# Side-chain recognition between a helical minibinder and a GyrI-like domain

The target was a GyrI-like domain-containing protein from a Verrucomicrobiae bacterium: MLSPLTIETVPAQPAAVIRLTISRDEIQETMCPAISELMEAVTSQGIGPVGPLYSYHFRIFPEGFDFEAGVPVSSPVQPVGRVQAGELPAATAIRTVYTGPFEGLEAAWKAFKGLVDEAGHSLTGTVWEAYLTDPNQEPDSSKYQTQLNCTIA

The starting binder was a 63-residue miniprotein: DKKKKSYLALFFAMVLSAIYLILIFLDDDDDEDNKEEKEEFKEWKKEFKEEYDEFLEKLRKSQ

Modelled complex:
Amino acid sequence: MLSPLTIETVPAQPAAVIRLTISRDEIQETMCPAISELMEAVTSQGIGPVGPLYSYHFRIFPEGFDFEAGVPVSSPVQPVGRVQAGELPAATAIRTVYTGPFEGLEAAWKAFKGLVDEAGHSLTGTVWEAYLTDPNQEPDSSKYQTQLNCTIA
Amino acid sequence: DKKKKSYLALFFAMVLSAIYLILIFLDDDDDEDNKEEKEEFKEWKKEFKEEYDEFLEKLRKSQ
């Protein structure tokens, strides 16, 4: 279920980030840990989270994955392990909120792309998701809310 | 334990969305050089979902 599309202009948000350039083999080896590392760094340093966890895709390309997992913070994280200081960049974005389980995200992105195309924009290169629901706090996966974003020029 | 399960679900979502976006990008490109890559990502998506489902079941049993 997608909410009506909106266009929003948002400021840059300081974030703790982990950059993920991942092959299939690397995912299998590290199945657990990136989000845990982010949250432990941010909470132990007392800087957040101050907004939802997100994934940010610098570009879409056929050779692999190049995205950041991040969480907004009140001041720059002191780097630890893979965690670095970064930001969710300032953008003007077309966006929607998908309500439903994570297994429905493929269909949600396909529907969102169709609507973005109809609105005269292109889903090229710069997209991100924000996970508005904490699954630890919401036991019913059909109620998860995931914000889908496409930067427009 | 419950917090670890939530973080794994979120990581699962991030990786599947990355795969979906690559597949959407490859579908928009009429370049036939990408056809084999599309099939690799479709198969990898299937395998990743199966691995994630198995992992969640193992985590549930280890409580």
């Amino acid at each position: 279920m997608l909410s009506p599309l909106t266009i929003e202009t948002v400021p840059a948000q300081p974030a703790a980030v982990i950059r993920l350039t991942i092959s299939r083999d690397e995912i299998q080896e590290t199945m657990c840990p990136a989000i845990s590392e982010l949250m432990e760094a941010v909470t132990s340093q007392g800087i957040g989270p101050v907004g939802p966890l997100y994934s940010y895709h610098f570009r879409i390309f056929p050779e692999g994955f190049d995205f950041e997992a991040g969480v907004p913070v009140s001041s720059p994280v002191q780097p630890v392990g893979r965690v670095q200081a970064g930001e969710l960049p300032a953008a003007t974005a077309i966006r929607t909120v998908y309500t439903g389980p994570f297994e429905g995200l493929e269909a949600a992105w396909k529907a969102f792309k169709g609507l973005v195309d109809e609105a005269g924009h292109s889903l090229t290169g710069t997209v991100w998701e924000a996970y508005l629901t904490d699954p630890n706090q919401e036991p019913d996966s059909s109620k998860y809310q995931t914000q889908l974003n496409c930067t427009i020029a | 334990d419950k917090k670890k399960k939530s973080y794994l679900a979120l990581f699962f979502a991030m990786v599947l969305s990355a795969i979906y976006l690559i597949l959407i990008f490859l579908d928009d490109d009429d370049d036939e050089d990408n056809k084999e890559e599309k099939e690799e990502f479709k198969e990898w998506k299937k395998e990743f979902k199966e691995e994630y489902d198995e992992f969640l079941e193992k985590l549930r049993k280890s409580q």

The target's site had a floor of β-strands bearing Ser55, His57, Val127, Glu129 and Tyr131. Helices flanked it, presenting Ile27, Met31 and Ile35 on one side and Phe102, Leu105 and Trp109 on the other. Charged residues, including Arg24, Glu103, Glu106 and Lys113, lay around these nonpolar surfaces. The binder laid its largely hydrophobic first helix along the site, while its second helix reached Arg24, Ile27, Phe65 and Glu106.

All structures and outcomes here came from computation, and no affinity was measured. Each design was made from, and compared with, the best so far, called the working design.

## Design 1: K3E and F41L

With K3E and F41L, the binder was predicted to bind about as tightly as the start. Position 3 only grazed the target's Asn136, whichever charge it carried. In the second helix, Leu41 lay against the target's Arg24, whereas Phe41 had met Phe65. One contact replaced another, and neither substitution was kept.

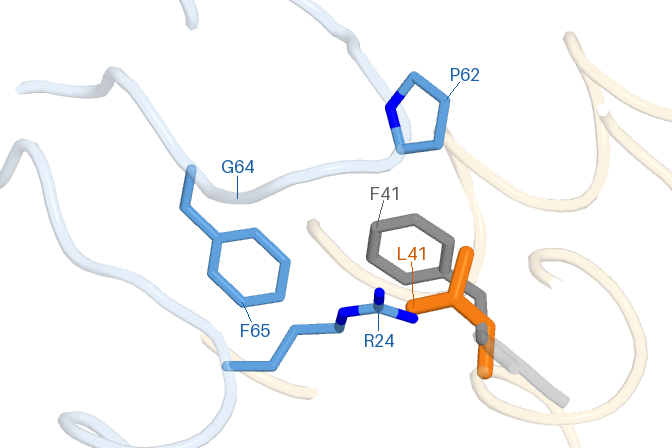
F41L near the target's Arg24, Pro62 and Phe65; in the close-ups, old side chains are gray, new ones orange and target residues blue. Here and below, any dashes link polar atoms that lie close in one sampled model; only those that persist from model to model count as bonds in the text.

## Design 2: S6W, F48M and Y52D

The combination of S6W, F48M and Y52D was predicted to bind more weakly and was discarded. The binder's Ser6 had hydrogen-bonded to the backbone of the target's Asn136, Phe48 had rested on Ile27, and Tyr52 had lacked a steady partner. The new complex could not be modelled reliably, so there were no contacts to show which substitution mattered.

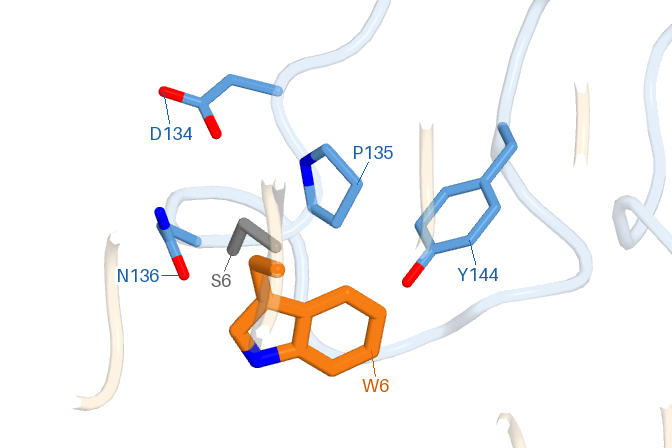
S6W beside the target's Asp134, Pro135 and Asn136.

## Design 3: K49R and Y52K

Predicted binding hardly changed with K49R and Y52K. The binder's residue 49 stayed positive and went from brushing the target's Glu103 to brushing Glu106. Lys52, like the tyrosine, found no lasting partner, and the binder's Phe41 slipped off Phe65. The added charge formed no salt bridge, and the start remained the working design.

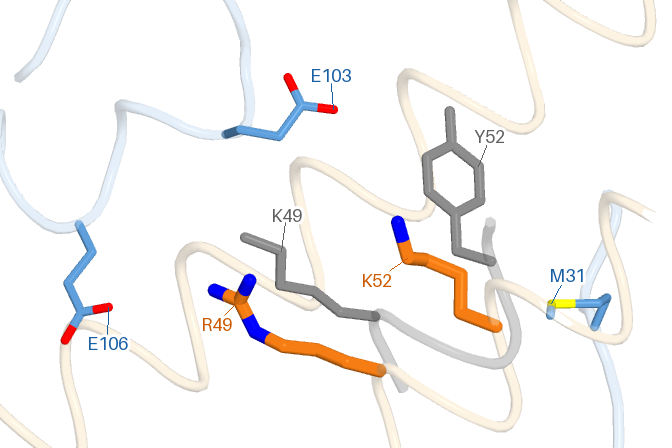
Y52K and K49R with the target's Met31, Glu103 and Glu106.

## Design 4: L10G and Y20H

L10G with Y20H was predicted to bind far more weakly, and both were dropped. The binder's Leu10 had nestled among the target's Leu53, Phe102, Tyr131 and Pro135, while Tyr20 had covered Leu105 and Glu106. No dependable binding arrangement emerged for the variant. Glycine removes the side chain and destabilizes helices, and histidine is smaller and more polar than tyrosine, so either could have weakened the hydrophobic face.

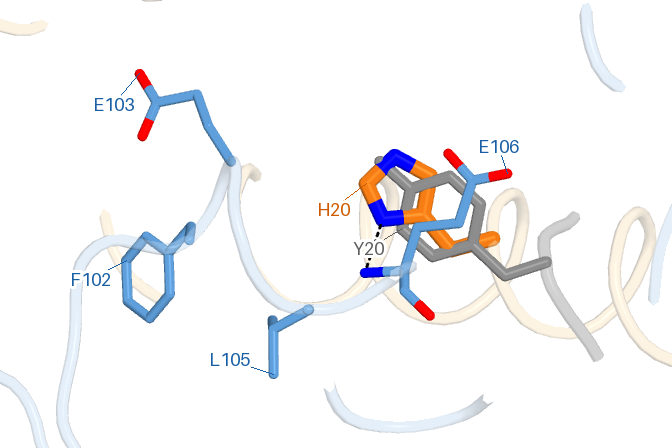
Y20H near the target's Phe102, Leu105 and Glu106.

## Design 5: S6Y, I22W and E51L

Introducing S6Y, I22W and E51L left predicted binding much as it was. The binder's Tyr6 kept contact with Pro135 but lost serine's hydrogen bond to Asn136. Trp22 met the target's Ile60 instead of Phe65, while the binder's Leu21 lost Ile60. Leu51 settled against Gln28, which the glutamate had only skimmed. Gains and losses may have cancelled, and nothing was retained.

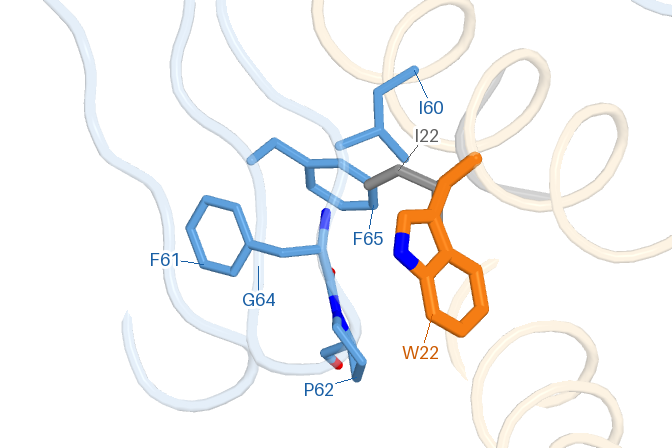
I22W among the target's Ile60, Phe61, Pro62 and Phe65.

## Design 6: K2L and K49N

The design carrying K2L and K49N was predicted to bind about as well as the start. Near the binder's amino terminus, leucine stayed as loosely associated with the target's Asn136 as lysine had been. Asn49 gave up a faint contact with Glu103. Both positions were peripheral in this complex, which probably explained the indifference. The working design stood.

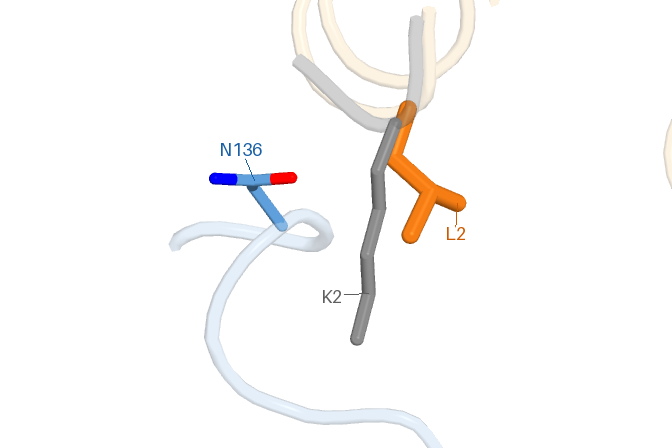
K2L beside the target's Asn136.

## Design 7: A9I, L21I and W44L

Together, A9I, L21I and W44L were predicted to bind far more tightly, and this became the working design. In the first helix, Ala9 had scarcely reached the target's Phe102, whereas Ile9 pressed against both Phe102 and Pro135. Ile21 retained His57, Trp109 and Val127 but released Ile60. In the second helix, Leu44 kept Ile27 and Phe65 without tryptophan's contact with Arg24.

The binder's Lys45 also lay closer against the target's Glu106, and Lys49 gained a salt bridge to it. Fuller nonpolar coverage at position 9 and a better-seated second helix were plausible causes, but no substitution was tested alone.

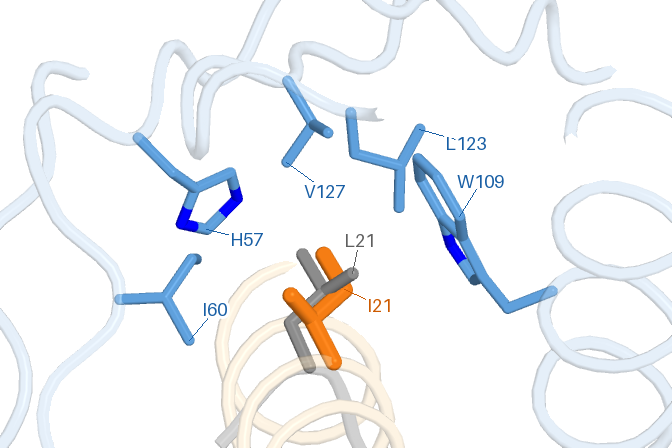
L21I with the target's His57, Ile60, Trp109 and Val127.

## Design 8: L8K, S17K and L56D

A large drop in predicted affinity followed L8K, S17K and L56D, and none was kept. The binder's Lys8 largely withdrew from Cys32, against which leucine had rested. Ser17 had hydrogen-bonded to Glu129 on the site's floor; Lys17 instead bonded to Ser55 and His57 and lay against Trp109 and Glu129. Asp56 put a negative charge near the target's Glu103. Burying a charged amine costs hydration, and that cost, repulsion or the lost nonpolar contact may have outweighed the new bonds.

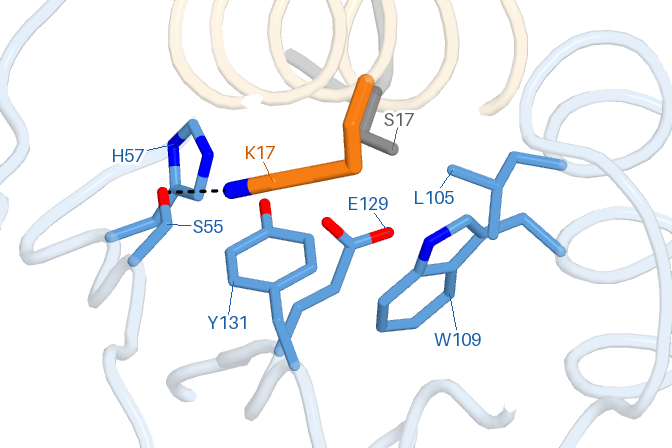
S17K among the target's Ser55, His57, Trp109 and Glu129.

## Design 9: L44A, Y52I and L56I

The binder bearing L44A, Y52I and L56I was predicted to bind much more weakly and was set aside. Ala44 touched the target's Arg24 but lost Ile27 and Phe65. Tyr52 had leaned on Glu103 in the working design and Leu56 had grazed it, yet neither isoleucine held a steady contact. The binder's Ile9 also lost Pro135. Alanine was probably too short for the hydrophobic patch, although the isoleucines may have contributed.

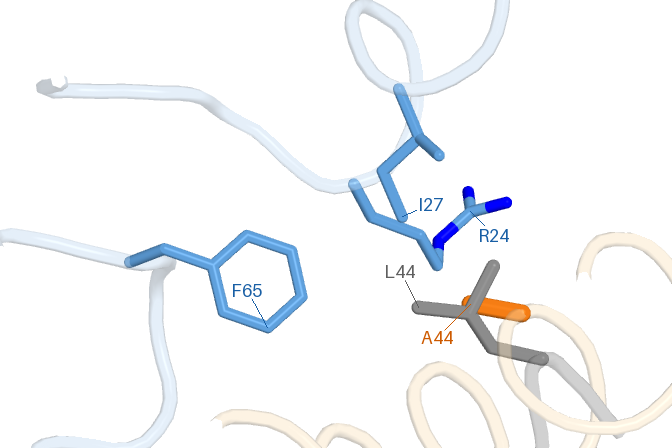
L44A facing the target's Arg24, Ile27 and Phe65.

## Design 10: L10I and M14Q

L10I and M14Q made no clear difference to predicted binding. The binder's Ile10 kept Tyr131 and Pro135 but lost Leu53 and Phe102. Gln14 retained much of methionine's footprint on the floor, giving up Leu53 and Ala69 while hydrogen-bonding to the target's Ser55. That bond may have compensated for burying a polar amide. Design 7 remained the working design.

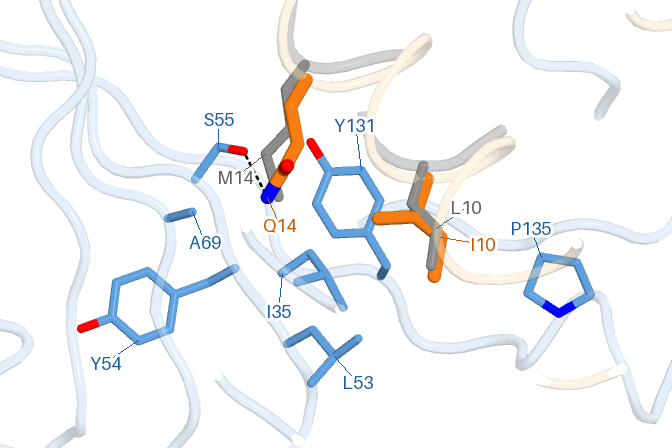
M14Q and L10I near the target's Ile35, Leu53, Ser55, Tyr131 and Pro135.

## Design 11: L10I, I19T and D28E

Predicted affinity stayed level with L10I, I19T and D28E, so they were not adopted. This time the binder's Ile10 exchanged Leu53 for Ile35 and kept leucine's other partners. Thr19 lost isoleucine's contact with the target's Phe65. Glu28 preserved the salt bridge to Lys113, but its longer side chain also approached the like-charged Asp117. Position 10 appeared to accept either branched aliphatic residue.

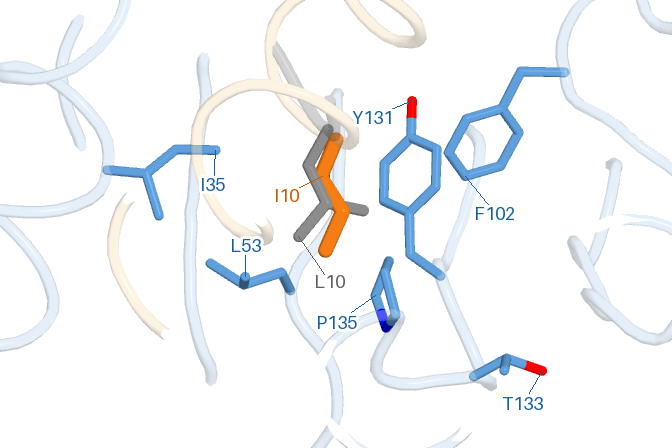
L10I among the target's Ile35, Leu53, Phe102, Tyr131 and Pro135.

## Design 12: M14Q and L56D

When M14Q was paired with L56D, the binder was predicted to bind more weakly, and the pair was rejected. Of methionine's partners on the target, Gln14 retained only Ser55 and Tyr131, without a hydrogen bond. Asp56 again sat near Glu103. Because M14Q had been tolerated in design 10, suspicion fell on charge repulsion, although the glutamine also fitted less well here.

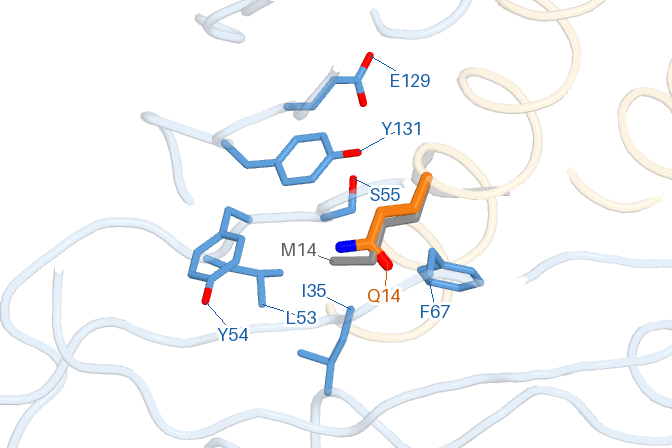
M14Q near the target's Ile35, Ser55, Phe67 and Tyr131.

## Design 13: A13I and I24Y

A13I and I24Y were predicted to bind on a par with the working design, which was kept. The binder's Ile13 met Phe102, as alanine already had. Tyr24 retained the target's Lys110 and traded Trp109 and Lys113 for Glu106, with which it hydrogen-bonded. The binder's Lys3 and Ser6 gained bonds to Asn136, while Ser6 and Ile9 lost Pro135. The added bulk seemed merely to redistribute contacts.

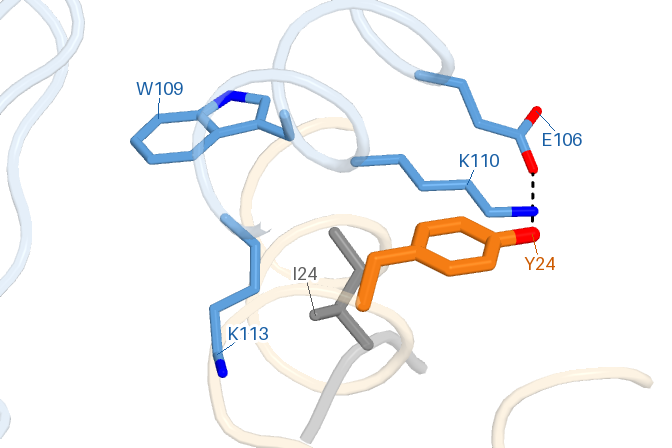
I24Y with the target's Glu106, Trp109, Lys110 and Lys113.

## Design 14: F41Q, K45Y and F48Y

Weaker binding was predicted for F41Q, K45Y and F48Y, all in the second helix. Gln41 left the target's Phe65 for Arg24 and a hydrogen bond to the Pro62 backbone. Tyr45 replaced lysine's salt bridge to Glu106 with a hydrogen bond, and the binder's Lys49 lost its bridge too. Tyr48 still rested on Ile27. Loss of charge pairing was a likely, though unisolated, cause. The substitutions were discarded.

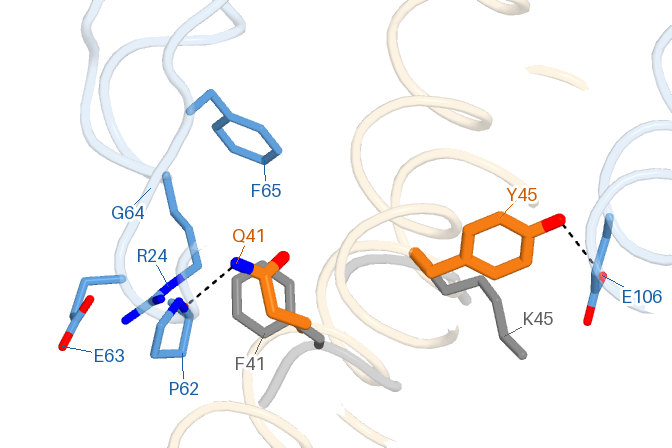
F41Q and K45Y near the target's Arg24, Pro62, Phe65 and Glu106.

## Design 15: L8I and F25I

With L8I and F25I, the binder was predicted to bind more tightly, and it became the working design. Ile8 lay against the target's Cys32 just as leucine had. Ile25 only brushed Leu123, whereas phenylalanine had engaged both Leu123 and Ile60. The binder's Ile22 also lost Phe65, and Glu37 lost Pro62. These diminished contacts did not explain the gain, which could not be assigned to either substitution.

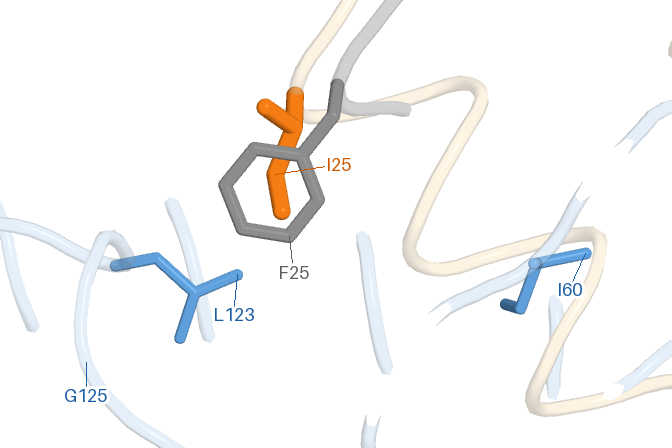
F25I beside the target's Ile60, Leu123 and Gly125.

## Design 16: F48T and D53Q

Little changed in predicted binding with F48T and D53Q, and neither was carried forward. The binder's small Thr48 lost Phe65 and scarcely reached Ile27. Gln53 hydrogen-bonded to the target's Glu103, where aspartate had made no steady contact, and the binder's Phe41 gained Phe65. These additions may have offset the missing ring.

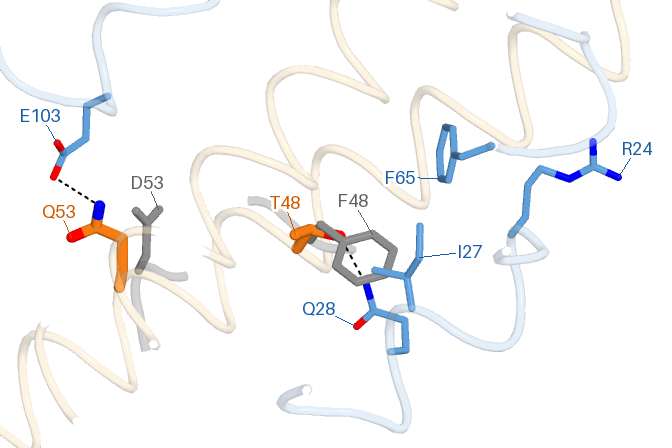
F48T and D53Q with the target's Ile27, Phe65 and Glu103.

## Design 17: Y20F and E40K

The Y20F and E40K variant was predicted to bind about as tightly as design 15, which stayed in place. The binder's Phe20 covered Leu105 and Glu106 as tyrosine had, suggesting that the hydroxyl was dispensable. Lys40 gave up glutamate's contact with the target's Pro62 and only skimmed Glu63 and Gly64, forming no salt bridge.

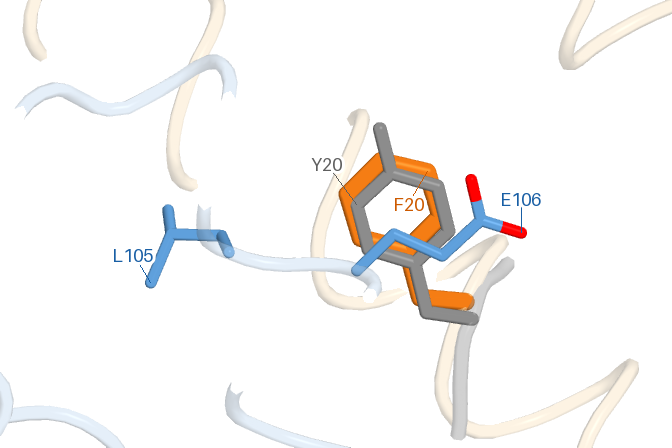
Y20F against the target's Leu105 and Glu106.

## Design 18: V15I, Y20F and L59I

V15I, Y20F and L59I produced no appreciable shift in predicted affinity and were not retained. The binder's Ile15 kept valine's contacts with Ile27 and Phe67 but lost Phe65, so the extra carbon bought no new partner. Phe20 again reproduced tyrosine's contacts, and position 59 had no steady contact with the target as either residue.

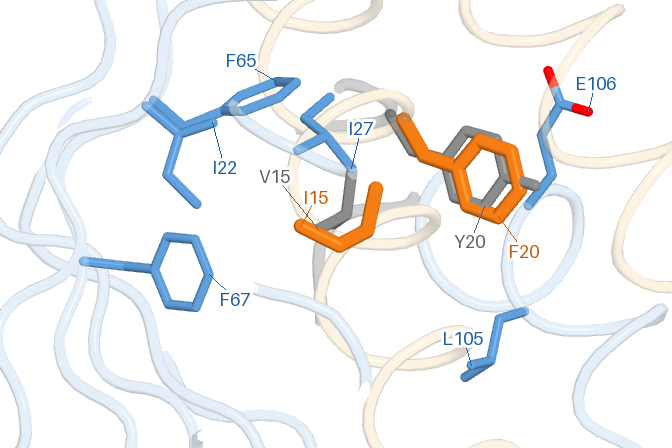
V15I and Y20F with the target's Ile27, Phe65, Phe67, Leu105 and Glu106.

## The final design

Design 15 was the best overall. It combined A9I, L21I and W44L with L8I and F25I, had a confidently modelled interface, and was predicted to bind far more tightly than the start.

Its sequence was: DKKKKSYIILFFAMVLSAIYIILIILDDDDDEDNKEEKEEFKELKKEFKEEYDEFLEKLRKSQ

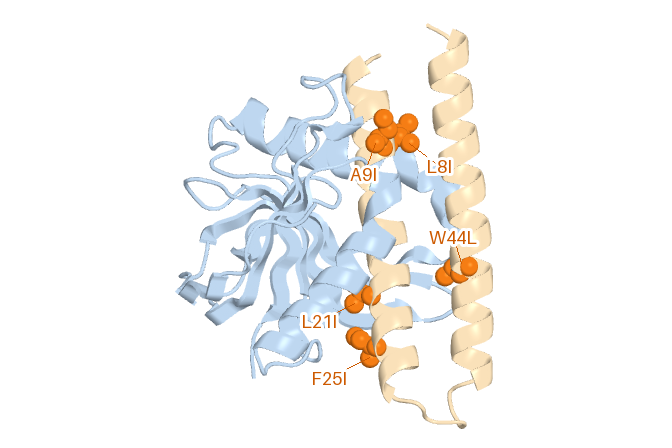
The final complex, with the target pale blue, the binder pale orange and side chains that differ from the start as orange spheres.

## What the target wanted from a binder

The predictions favored a hydrophobic first helix along the site's floor. The binder's Leu10 and Met14 covered the region around the target's Leu53 and Tyr131, with Tyr7, Phe11 and Val15 toward Ile35, Met31 and Ile27. Ile9 met Phe102, and Ile21 and Ile24 met Trp109. Position 10 accepted leucine or isoleucine, position 20 tyrosine or phenylalanine, and position 14 tolerated glutamine when it hydrogen-bonded to Ser55. Aliphatic residues at 8, 9, 21, 25 and 44 were favored in groups, including replacements for large aromatics at the last two.

Polar groups in the favored design had complementary partners: the binder's small Ser17 with the target's Glu129, Asp28 with Lys113, Glu47 with Arg24, and Lys45 and Lys49 with Glu106.

The predictions argued against stripping position 10 or 44 to glycine or alanine, placing lysine at 8 or 17, setting an acid at 56 beside the target's Glu103, and surrendering the salt bridges to Glu106. Each warning came from combined substitutions and so remained an inference. Added bulk or extra hydrogen bonds were not, in themselves, enough to tighten predicted binding.